# Designing an antibody Fv against a NIPSNAP domain-containing protein

The target was a NIPSNAP domain-containing protein from a Deltaproteobacteria bacterium.

Target sequence: MIFIAFASFPQAHLKEAATAFLSLKTLPPSIQRRGPYFKIEEGSEIEIITFYEFSADYNDKAKKFLESRYKSFADVPNFSVRIEPRMDMQEALLKLQIKQQ

Starting Fv, numbered sequentially along each chain: VH: DVQLQESGPSLVKPSQTLSLTCSVTGDSVGARSWSWIRKFPGNRLEYMGYVSKLLIKVYNPSLKSRISITRDTSKNQYYLDLNSVTTEDTATYYCANTQYGYWGQGTLVTVSA VL: DIVLTQSPATLSVTPGNSVSLSCRASQSIRHRLHWYQQKSHESPRLLIKFTTQLMSGIPSRFSGSGSGTDFTLSINSVETEDFGMYFCQQSRKFPYTFGGGTKLEIK

Predicted structure:
């Protein structure tokens, strides 16, 4: 199980976003981050994808921690984030009642 | 609790500058982004502009040459200046932080000779 | 500018019934749609931001849905305190714009 955070904000406020990112509390060792990864196109919002990996037992705690951590971006004008779970292939097969051999 | 309070004249003559003050209590004006929004007769709302924490100013193009939004951290206030007003600028003016949902009570400004 | 069209202009409802208010954008605004309530002689009150995010202190009978161009504010079991004006606002492209409003009134 992983969480993917999809964030976006206006290009004009990149400095506010960068300042907020640099001031974030350190993630606990139980959560591994990949990214952030940026999509930047002229005339568009800055879009960011970040991946957070953790053990399945930590699912509810990880989501609550990440939500709290993203509140640090509350003063970036028009900042938006959504945190979505994704499952790996084996988890997906189990959900569809299809077991890997 | 954060509170916003508009103050300024209720009557302004055409061609003059409309100047309003927003007093902020319970938060630092330097820590947030702050907006001005007005409501015309007939319930039409217009987002006039905002100033960011880092003093980036974003103005509605319909008001670009007439509008100025500034702040004073020592007084914990931010301001609206709207130049060369006409009767079409008659509205209730709100100061706000729309990201947190903070709004003042609004102040009616009438532009009349 | 992005135009937001709210319908209906007026919605009459008996307390206890559920209603849905529509907001349609002239172009895609993705998820960047916000809902406000404004009662007579009061300032706007932010109910929902980013389509579905209920603000702290807002009753759970309020919910939002939609994406792209079509958005809905739902009020489950309307209470007498819910009557007033409802506005949608987009923050996809500046200048941010508001819909014309829906008046929710007692039937």
């Amino acid at each position: 199980m992983i969480f993917i955070a999809f964030a976006s904000f206006p290009q004009a406020h990149l400095k506010e976003a960068a300042t907020a990112f640099l001031s974030l509390k350190t993630l606990p060792p139980s959560i591994q981050r990949r990214g952030p990864y940026f999509k930047i196109e002229e005339g568009s919002e800055i879009e960011i994808i970040t991946f957070y990996e953790f053990s399945a037992d930590y699912n509810d705690k990880a989501k609550k921690f990440l939500e709290s951590r993203y509140k640090s971006f509350a003063d970036v004008p028009n900042f938006s984030v959504r945190i979505e779970p994704r499952m790996d292939m084996q988890e997906a097969l189990l959900k569809l009642q299809i077991k890997q051999q | 609790d954060v509170q916003l309070q508009e103050s300024g004249p209720s009557l302004v003559k055409p061609s003059q500058t409309l100047s309003l003050t927003c007093s902020v209590t319970g938060d630092s004006v330097g820590a947030r982004s702050w907006s001005w929004i007005r409501k015309f007769p007939g319930n039409r709302l217009e987002y006039m502009g905002y100033v960011s924490k880092l003093l980036i100013k974003v103005y509605n193009p319909s008001l670009k040459s007439r509008i100025s939004i500034t702040r004073d951290t020592s007084k914990n206030q931010y301001y609206l200046d709207l130049n060369s007003v006409t009767t079409e600028d008659t509205a209730t003016y709100y100061c706000a932080n729309t990201q947190y949902g903070y709004w003042g009570q609004g102040t009616l400004v009438t532009v009349s000779a | 500018d992005i135009v937001l069209t709210q319908s209906p202009a007026t919605l009459s409802v008996t307390p206890g019934n559920s209603v849905s208010l529509s907001c349609r954008a002239s172009q895609s605004i993705r998820h960047r749609l916000h809902w406000y309530q404004q009662k007579s002689h009061e300032s706007p009150r932010l109910l929902i931001k980013f389509t579905t995010q209920l603000m702290s202190g807002i009753p759970s009978r309020f919910s939002g849905s939609g994406s792209g161009t079509d958005f809905t504010l739902s009020i489950n079991s309307v209470e007498t305190e819910d009557f007033g004006m409802y506005f949608c606002q987009q923050s996809r492209k500046f200048p941010y714009t508001f819909g014309g409003g829906t008046k929710l009134e007692i039937k």

All structures and binding outcomes here were computational predictions, and none was measured experimentally.

## Mutant 1

Y to L at heavy position 50, together with K to R at light position 93, was predicted to be severely damaging. Heavy Y50 had hydrogen-bonded to target H13 and rested against H13 and P77, while light K93 had no stable contact. The mutant could not be placed reliably on the target, so the cause stayed unclear. Neither replacement was kept.

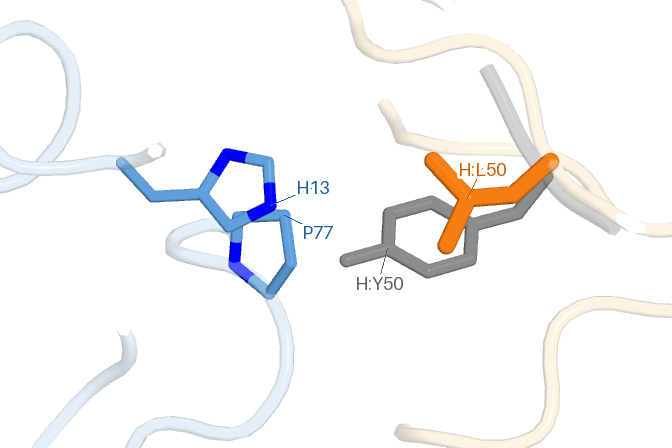
Y to L at heavy position 50, overlaid on the earlier pose, with the old side chain gray, the new one orange and target H13 and P77 blue. Throughout, dashed lines are the polar contacts of just the one model drawn; the text follows the consensus of the predictions, so the two can differ.

## Mutant 2

Predicted binding was greatly reduced by Q to L at heavy position 99 plus F to H at light position 50. Heavy Q99, in CDR-H3, had hydrogen-bonded to the target backbone at A74, V76 and N78, which a leucine side chain cannot do. Light F50 had lain against target F79 and S80. No dependable pose emerged, and the starting design stayed.

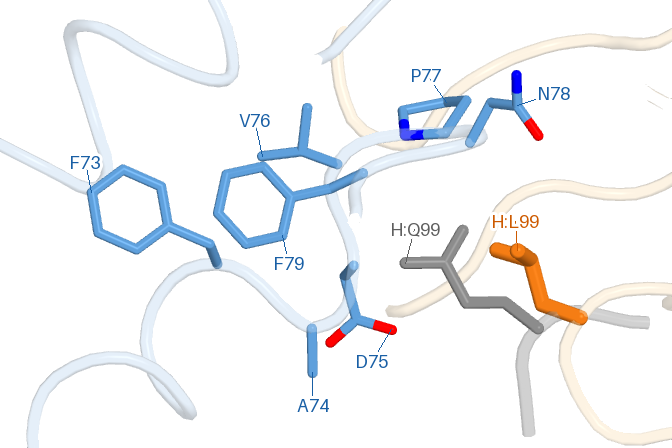
Q to L at heavy position 99, beside target residues F73 through F79.

## Mutant 3

Y to L at heavy position 50, now paired with R to K at light position 32, was predicted to be beneficial. Heavy L50 gave up target H13 but still packed against P77. Light K32 preserved the salt bridge to target E45 and hydrogen bonds to S8 and the N78 backbone, while shedding the arginine's other contacts.

These losses did not explain the gain. Heavy L50 was evidently acceptable here, suggesting that mutant 1 had suffered from light R93 or from that particular combination. This became the best design so far.

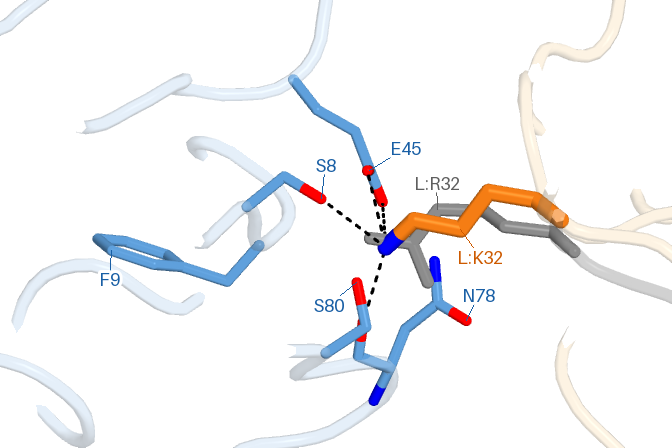
R to K at light position 32, near target S8, E45, N78 and S80.

## Mutant 4

Combining V to P at heavy position 58 with F to L at light position 50 was predicted to be very harmful. Heavy V58 had only grazed target A12 and H13, whereas light F50 had covered target N78, F79 and S80. Proline may have distorted CDR-H2, or leucine may have fitted less well than a flat ring, but no reliable pose was available to check. Both were dropped.

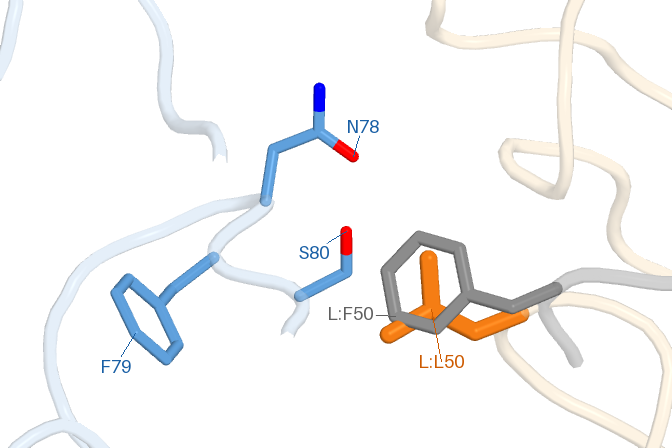
F to L at light position 50, beside target N78, F79 and S80.

## Mutant 5

Two light-chain replacements, K to S at position 32 and H to S at position 34, were predicted to be strongly deleterious. Light K32 had bonded to target S8, E45 and N78, and light H34 had brushed target N78. Serine is short and uncharged, so losing the salt bridge was a plausible cause, although the mutant's placement was uncertain. The pair was discarded.

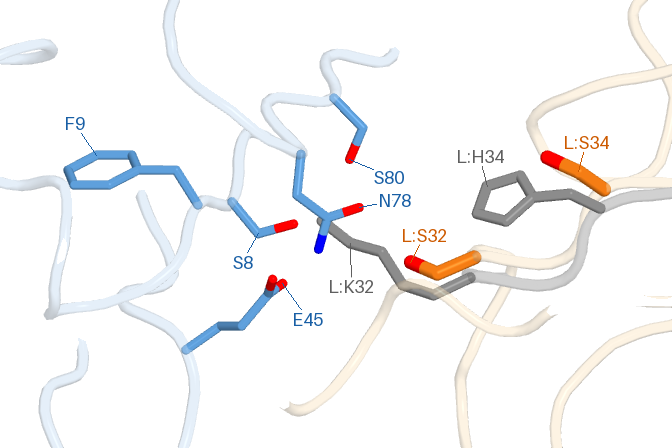
K to S at light position 32 and H to S at light position 34, overlaid on the earlier pose near target S8, E45 and N78.

## Mutant 6

With I to V at heavy position 56 and Y to I at light position 96, predicted binding was sharply reduced. Heavy I56 had leaned on target H13, and light Y96 had only skimmed target P10 and N78. Those modest contacts did not account for so large a loss, and no trustworthy complex was obtained. Mutant 3 remained the best design so far.

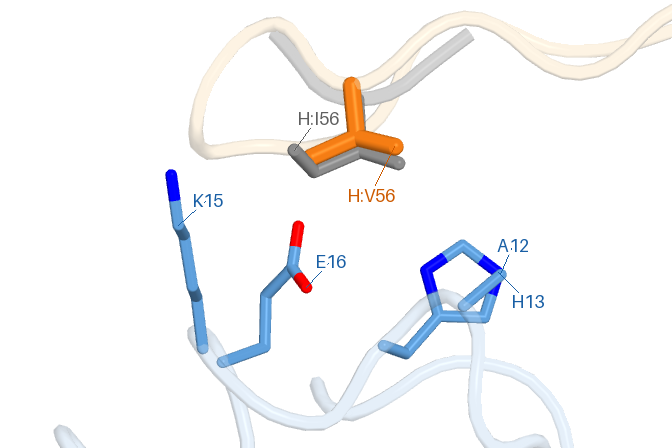
I to V at heavy position 56, overlaid on the earlier pose near target A12, H13, K15 and E16.

## Mutant 7

In the heavy chain, Q to M at position 99 and Y to V at position 100 were together predicted to be harmful. Heavy M99 lost the glutamine's hydrogen bonds to the target backbone and its packing on P77. Heavy V100 lost the tyrosine's hydrogen bond to target D75. This target loop probably needed polar partners, and a new salt bridge from heavy K53 to target D75 did not compensate. Neither replacement was retained.

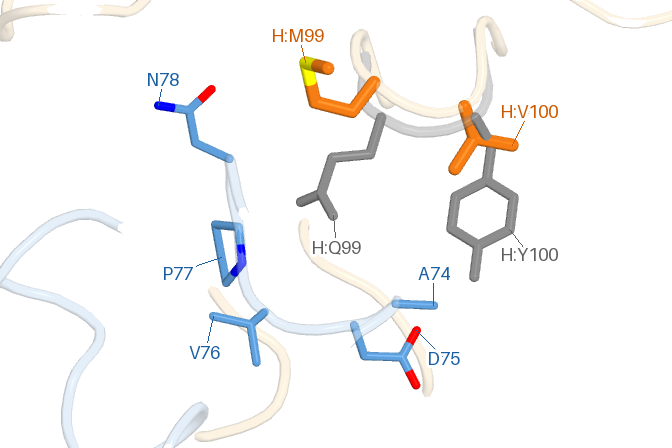
Q to M at heavy position 99 and Y to V at heavy position 100, beside target A74 through N78.

## Mutant 8

Predicted binding was improved by S to A at heavy position 33 with L to S at light position 54. Heavy S33 had lightly touched target D75 and P77, and alanine kept only the faint P77 contact. Light position 54 had no consistent target contact before or after, so the contacts offered no clear explanation. Both replacements were carried forward.

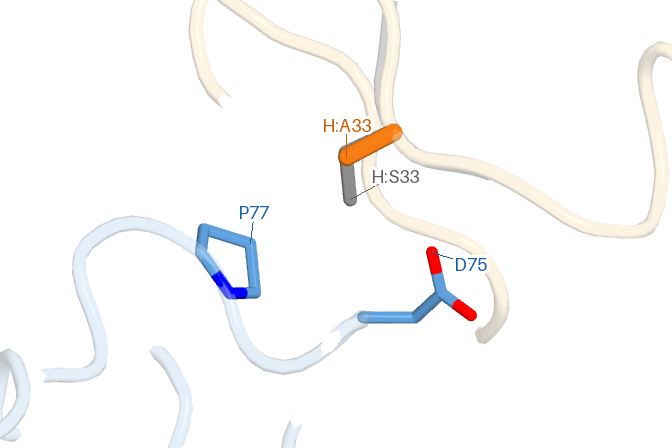
S to A at heavy position 33, near target D75 and P77.

## Mutant 9

A to G at heavy position 33 plus L to I at heavy position 55 was predicted to be damaging. Glycine lost the slight contact with target P77, while heavy I55 grazed target E16 just as leucine had. The salt bridge from light R92 to target E47 also disappeared. Glycine might have loosened CDR-H1, but its effect was not isolated. Mutant 8 stayed in place.

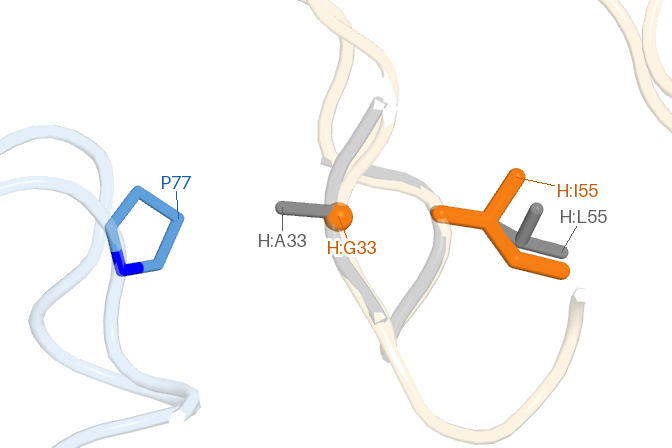
L to I at heavy position 55 and A to G at heavy position 33, shown with target P77.

## Mutant 10

I to R at heavy position 56 and S to T at light position 91 reduced predicted binding. Heavy R56 traded packing on target H13 for packing and a backbone hydrogen bond at A12, but brought its positive charge close to target K15. Light T91 kept the serine's hydrogen bonds to target N78. Charge repulsion was therefore one plausible cause, and the pair was dropped.

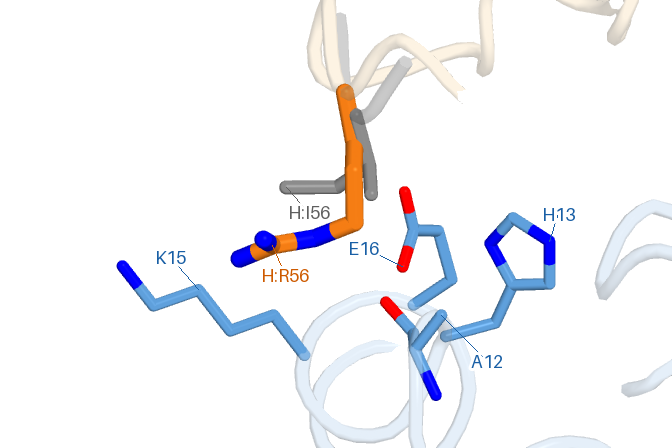
I to R at heavy position 56, near target A12, H13, K15 and E16.

## Mutant 11

The pairing of L to G at heavy position 50 with F to Y at light position 50 was predicted to be highly deleterious. Glycine removed the packing against target P77, possibly leaving a cavity. Light Y50 stayed against target S80 but exchanged packing on F79 for a hydrogen bond to its backbone. Either loss of nonpolar contact could have mattered, and neither replacement was kept.

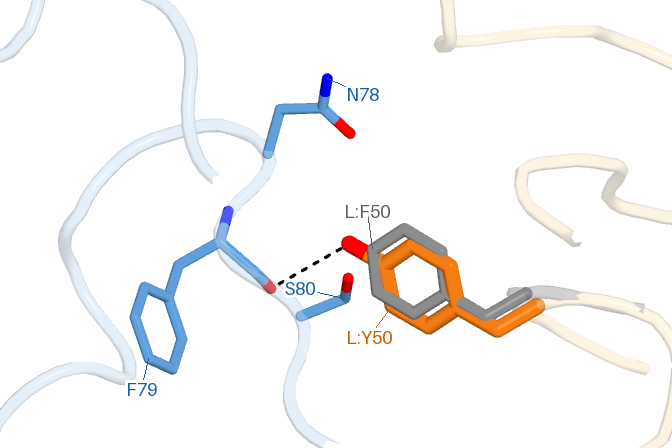
F to Y at light position 50, beside target N78, F79 and S80.

## Mutant 12

Predicted binding was much reduced after A to H at heavy position 31 and Q to F at heavy position 99. Heavy H31 lost a marginal contact with target D75. Heavy F99 lay against target D75, V76 and P77 but could not reproduce the glutamine's hydrogen bonds, and heavy R32 lost its salt bridge to target D75. Added bulk seemed a poor substitute for polar contacts, and the mutant was set aside.

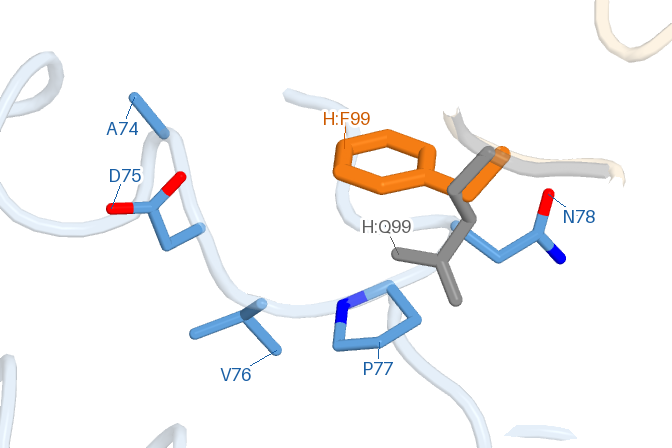
Q to F at heavy position 99, with the old binder overlaid on the new pose beside target A74 through N78.

## Mutant 13

Q to Y at heavy position 99, alongside S to K at light position 91, was predicted to be very damaging. Both original residues had hydrogen-bonded to the same target loop, heavy Q99 at A74 and V76 and light S91 at N78. Larger side chains may have crowded that loop, though the modelled complex was too uncertain to tell. Both were discarded.

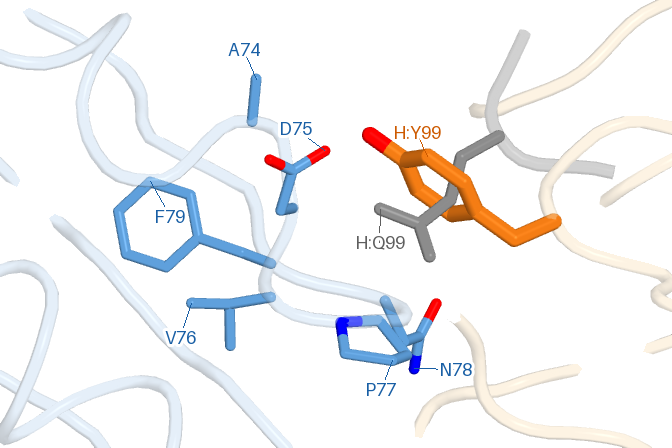
Q to Y at heavy position 99, beside target A74 through F79.

## Mutant 14

L to Q at heavy position 50 with R to Y at light position 92 was predicted to be deleterious. Heavy Q50 still packed against target P77. Light Y92 lost the salt bridge to target E47 and merely brushed S44 and E45, suggesting that this acidic patch preferred a positive partner, although the more polar heavy Q50 may also have contributed. Mutant 8 remained the best design so far.

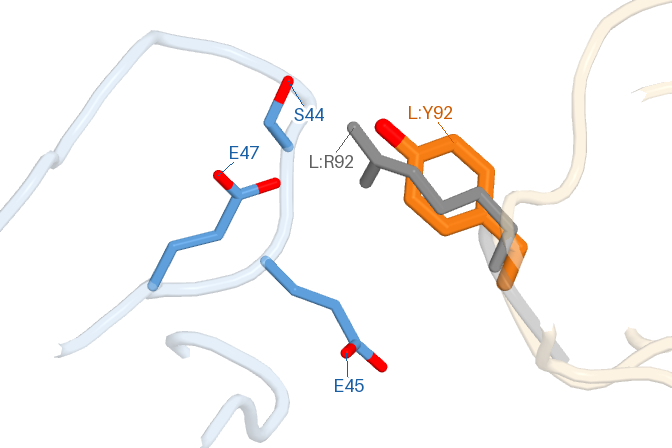
R to Y at light position 92, near target S44, E45 and E47.

## Mutant 15

Together, L to F at heavy position 54 and K to D at light position 32 were predicted to be severely harmful. Heavy L54 had sat against target K15 and E16, and light K32 had paired with target E45. Aspartate would be expected to repel that glutamate, but without a credible pose a clash from phenylalanine could not be excluded. Neither was carried forward.

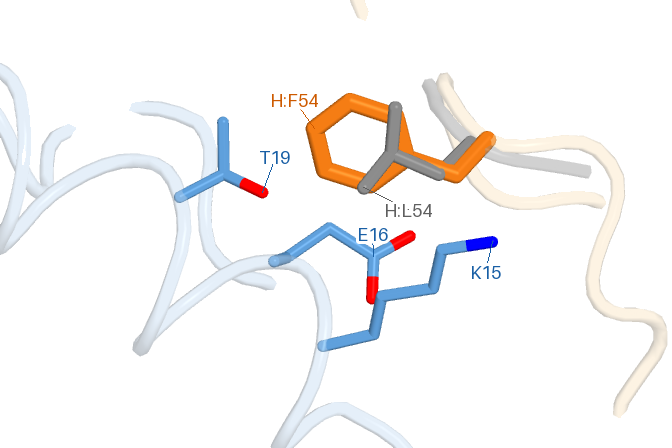
L to F at heavy position 54, overlaid on the earlier pose near target K15, E16 and T19.

## Mutant 16

I to T at heavy position 56 plus Y to R at heavy position 100 was predicted to be advantageous. Heavy T56, branched like isoleucine, kept the packing on target H13 and added a hydrogen bond to E16. Heavy R100 replaced the tyrosine's hydrogen bond and packing at target D75 with a salt bridge. Each gave an acidic target residue a complementary partner, so either or both may have helped. This became the best design so far.

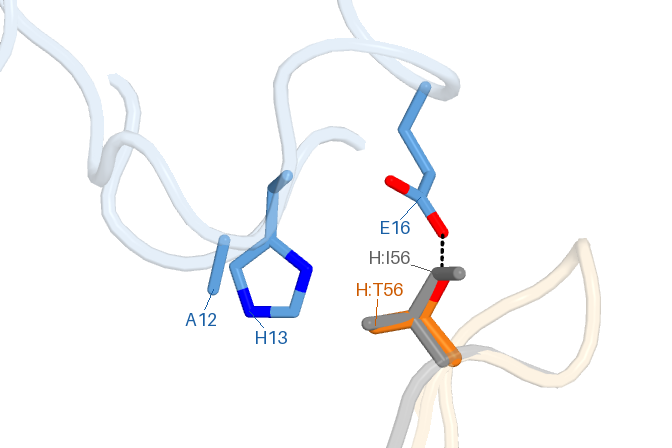
I to T at heavy position 56, near target A12, H13 and E16.

## Mutant 17

In the light chain, F to D at position 50 and S to V at position 91 greatly reduced predicted binding. Light D50 lost the ring's packing on target F79 and scarcely reached S80. Light V91 touched target N78 but no longer hydrogen-bonded to it. The pair apparently put charge where packing was favored and a nonpolar group where hydrogen bonding was favored, and it was not kept.

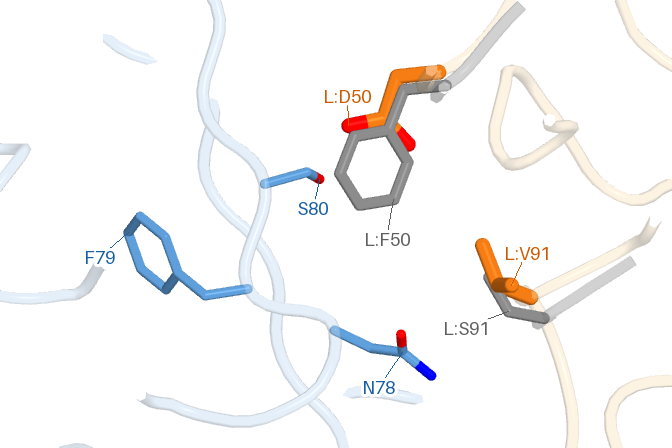
S to V at light position 91 and F to D at light position 50, beside target N78, F79 and S80.

## The final design and what the predictions favored

Mutant 16 was the best design overall, with predicted binding greatly improved over the start. It carried heavy A33, L50, T56 and R100, and light K32 and S54.

Final sequence: VH: DVQLQESGPSLVKPSQTLSLTCSVTGDSVGARAWSWIRKFPGNRLEYMGLVSKLLTKVYNPSLKSRISITRDTSKNQYYLDLNSVTTEDTATYYCANTQRGYWGQGTLVTVSA VL: DIVLTQSPATLSVTPGNSVSLSCRASQSIRHKLHWYQQKSHESPRLLIKFTTQSMSGIPSRFSGSGSGTDFTLSINSVETEDFGMYFCQQSRKFPYTFGGGTKLEIK

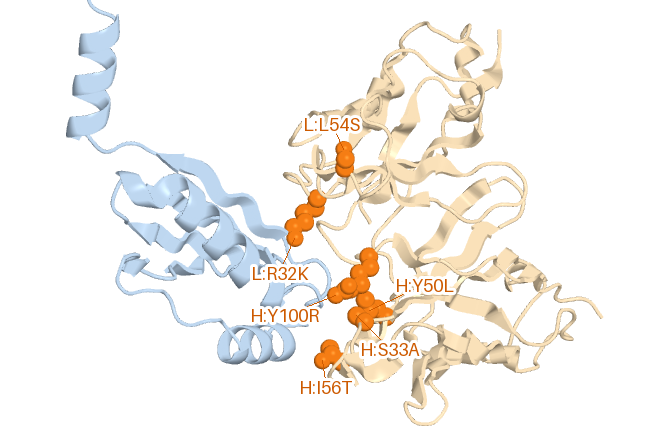
The whole final complex, with the target pale blue, the binder pale orange and side chains that differ from the start as orange spheres.

Because replacements came in pairs, preferences at single positions remained inferences. Along the target loop from A74 to F79, the predictions favored precise hydrogen bonding, with glutamine at heavy 99 for the backbone and a small serine at light 91 for N78. Nonpolar packing flanked these bonds, with leucine at heavy 50 on target P77 and phenylalanine at light 50 on target F79 and S80.

Around that core, the predictions favored positive side chains facing acidic ones: heavy R32 and R100 at target D75, light K32 at target E45, and light R30 and R92 at target E47. Near target H13, K15 and E16, the best design combined packing from heavy L54 with small hydroxyl-bearing residues at heavy 52 and 56.

The predictions argued against hydrophobic or aromatic residues at heavy 99, replacing the phenylalanine at light 50, and enlarging light 91. They also disfavored glycine at heavy 33 or 50, removing the positive charge at light 32 or 92, and placing one beside target K15.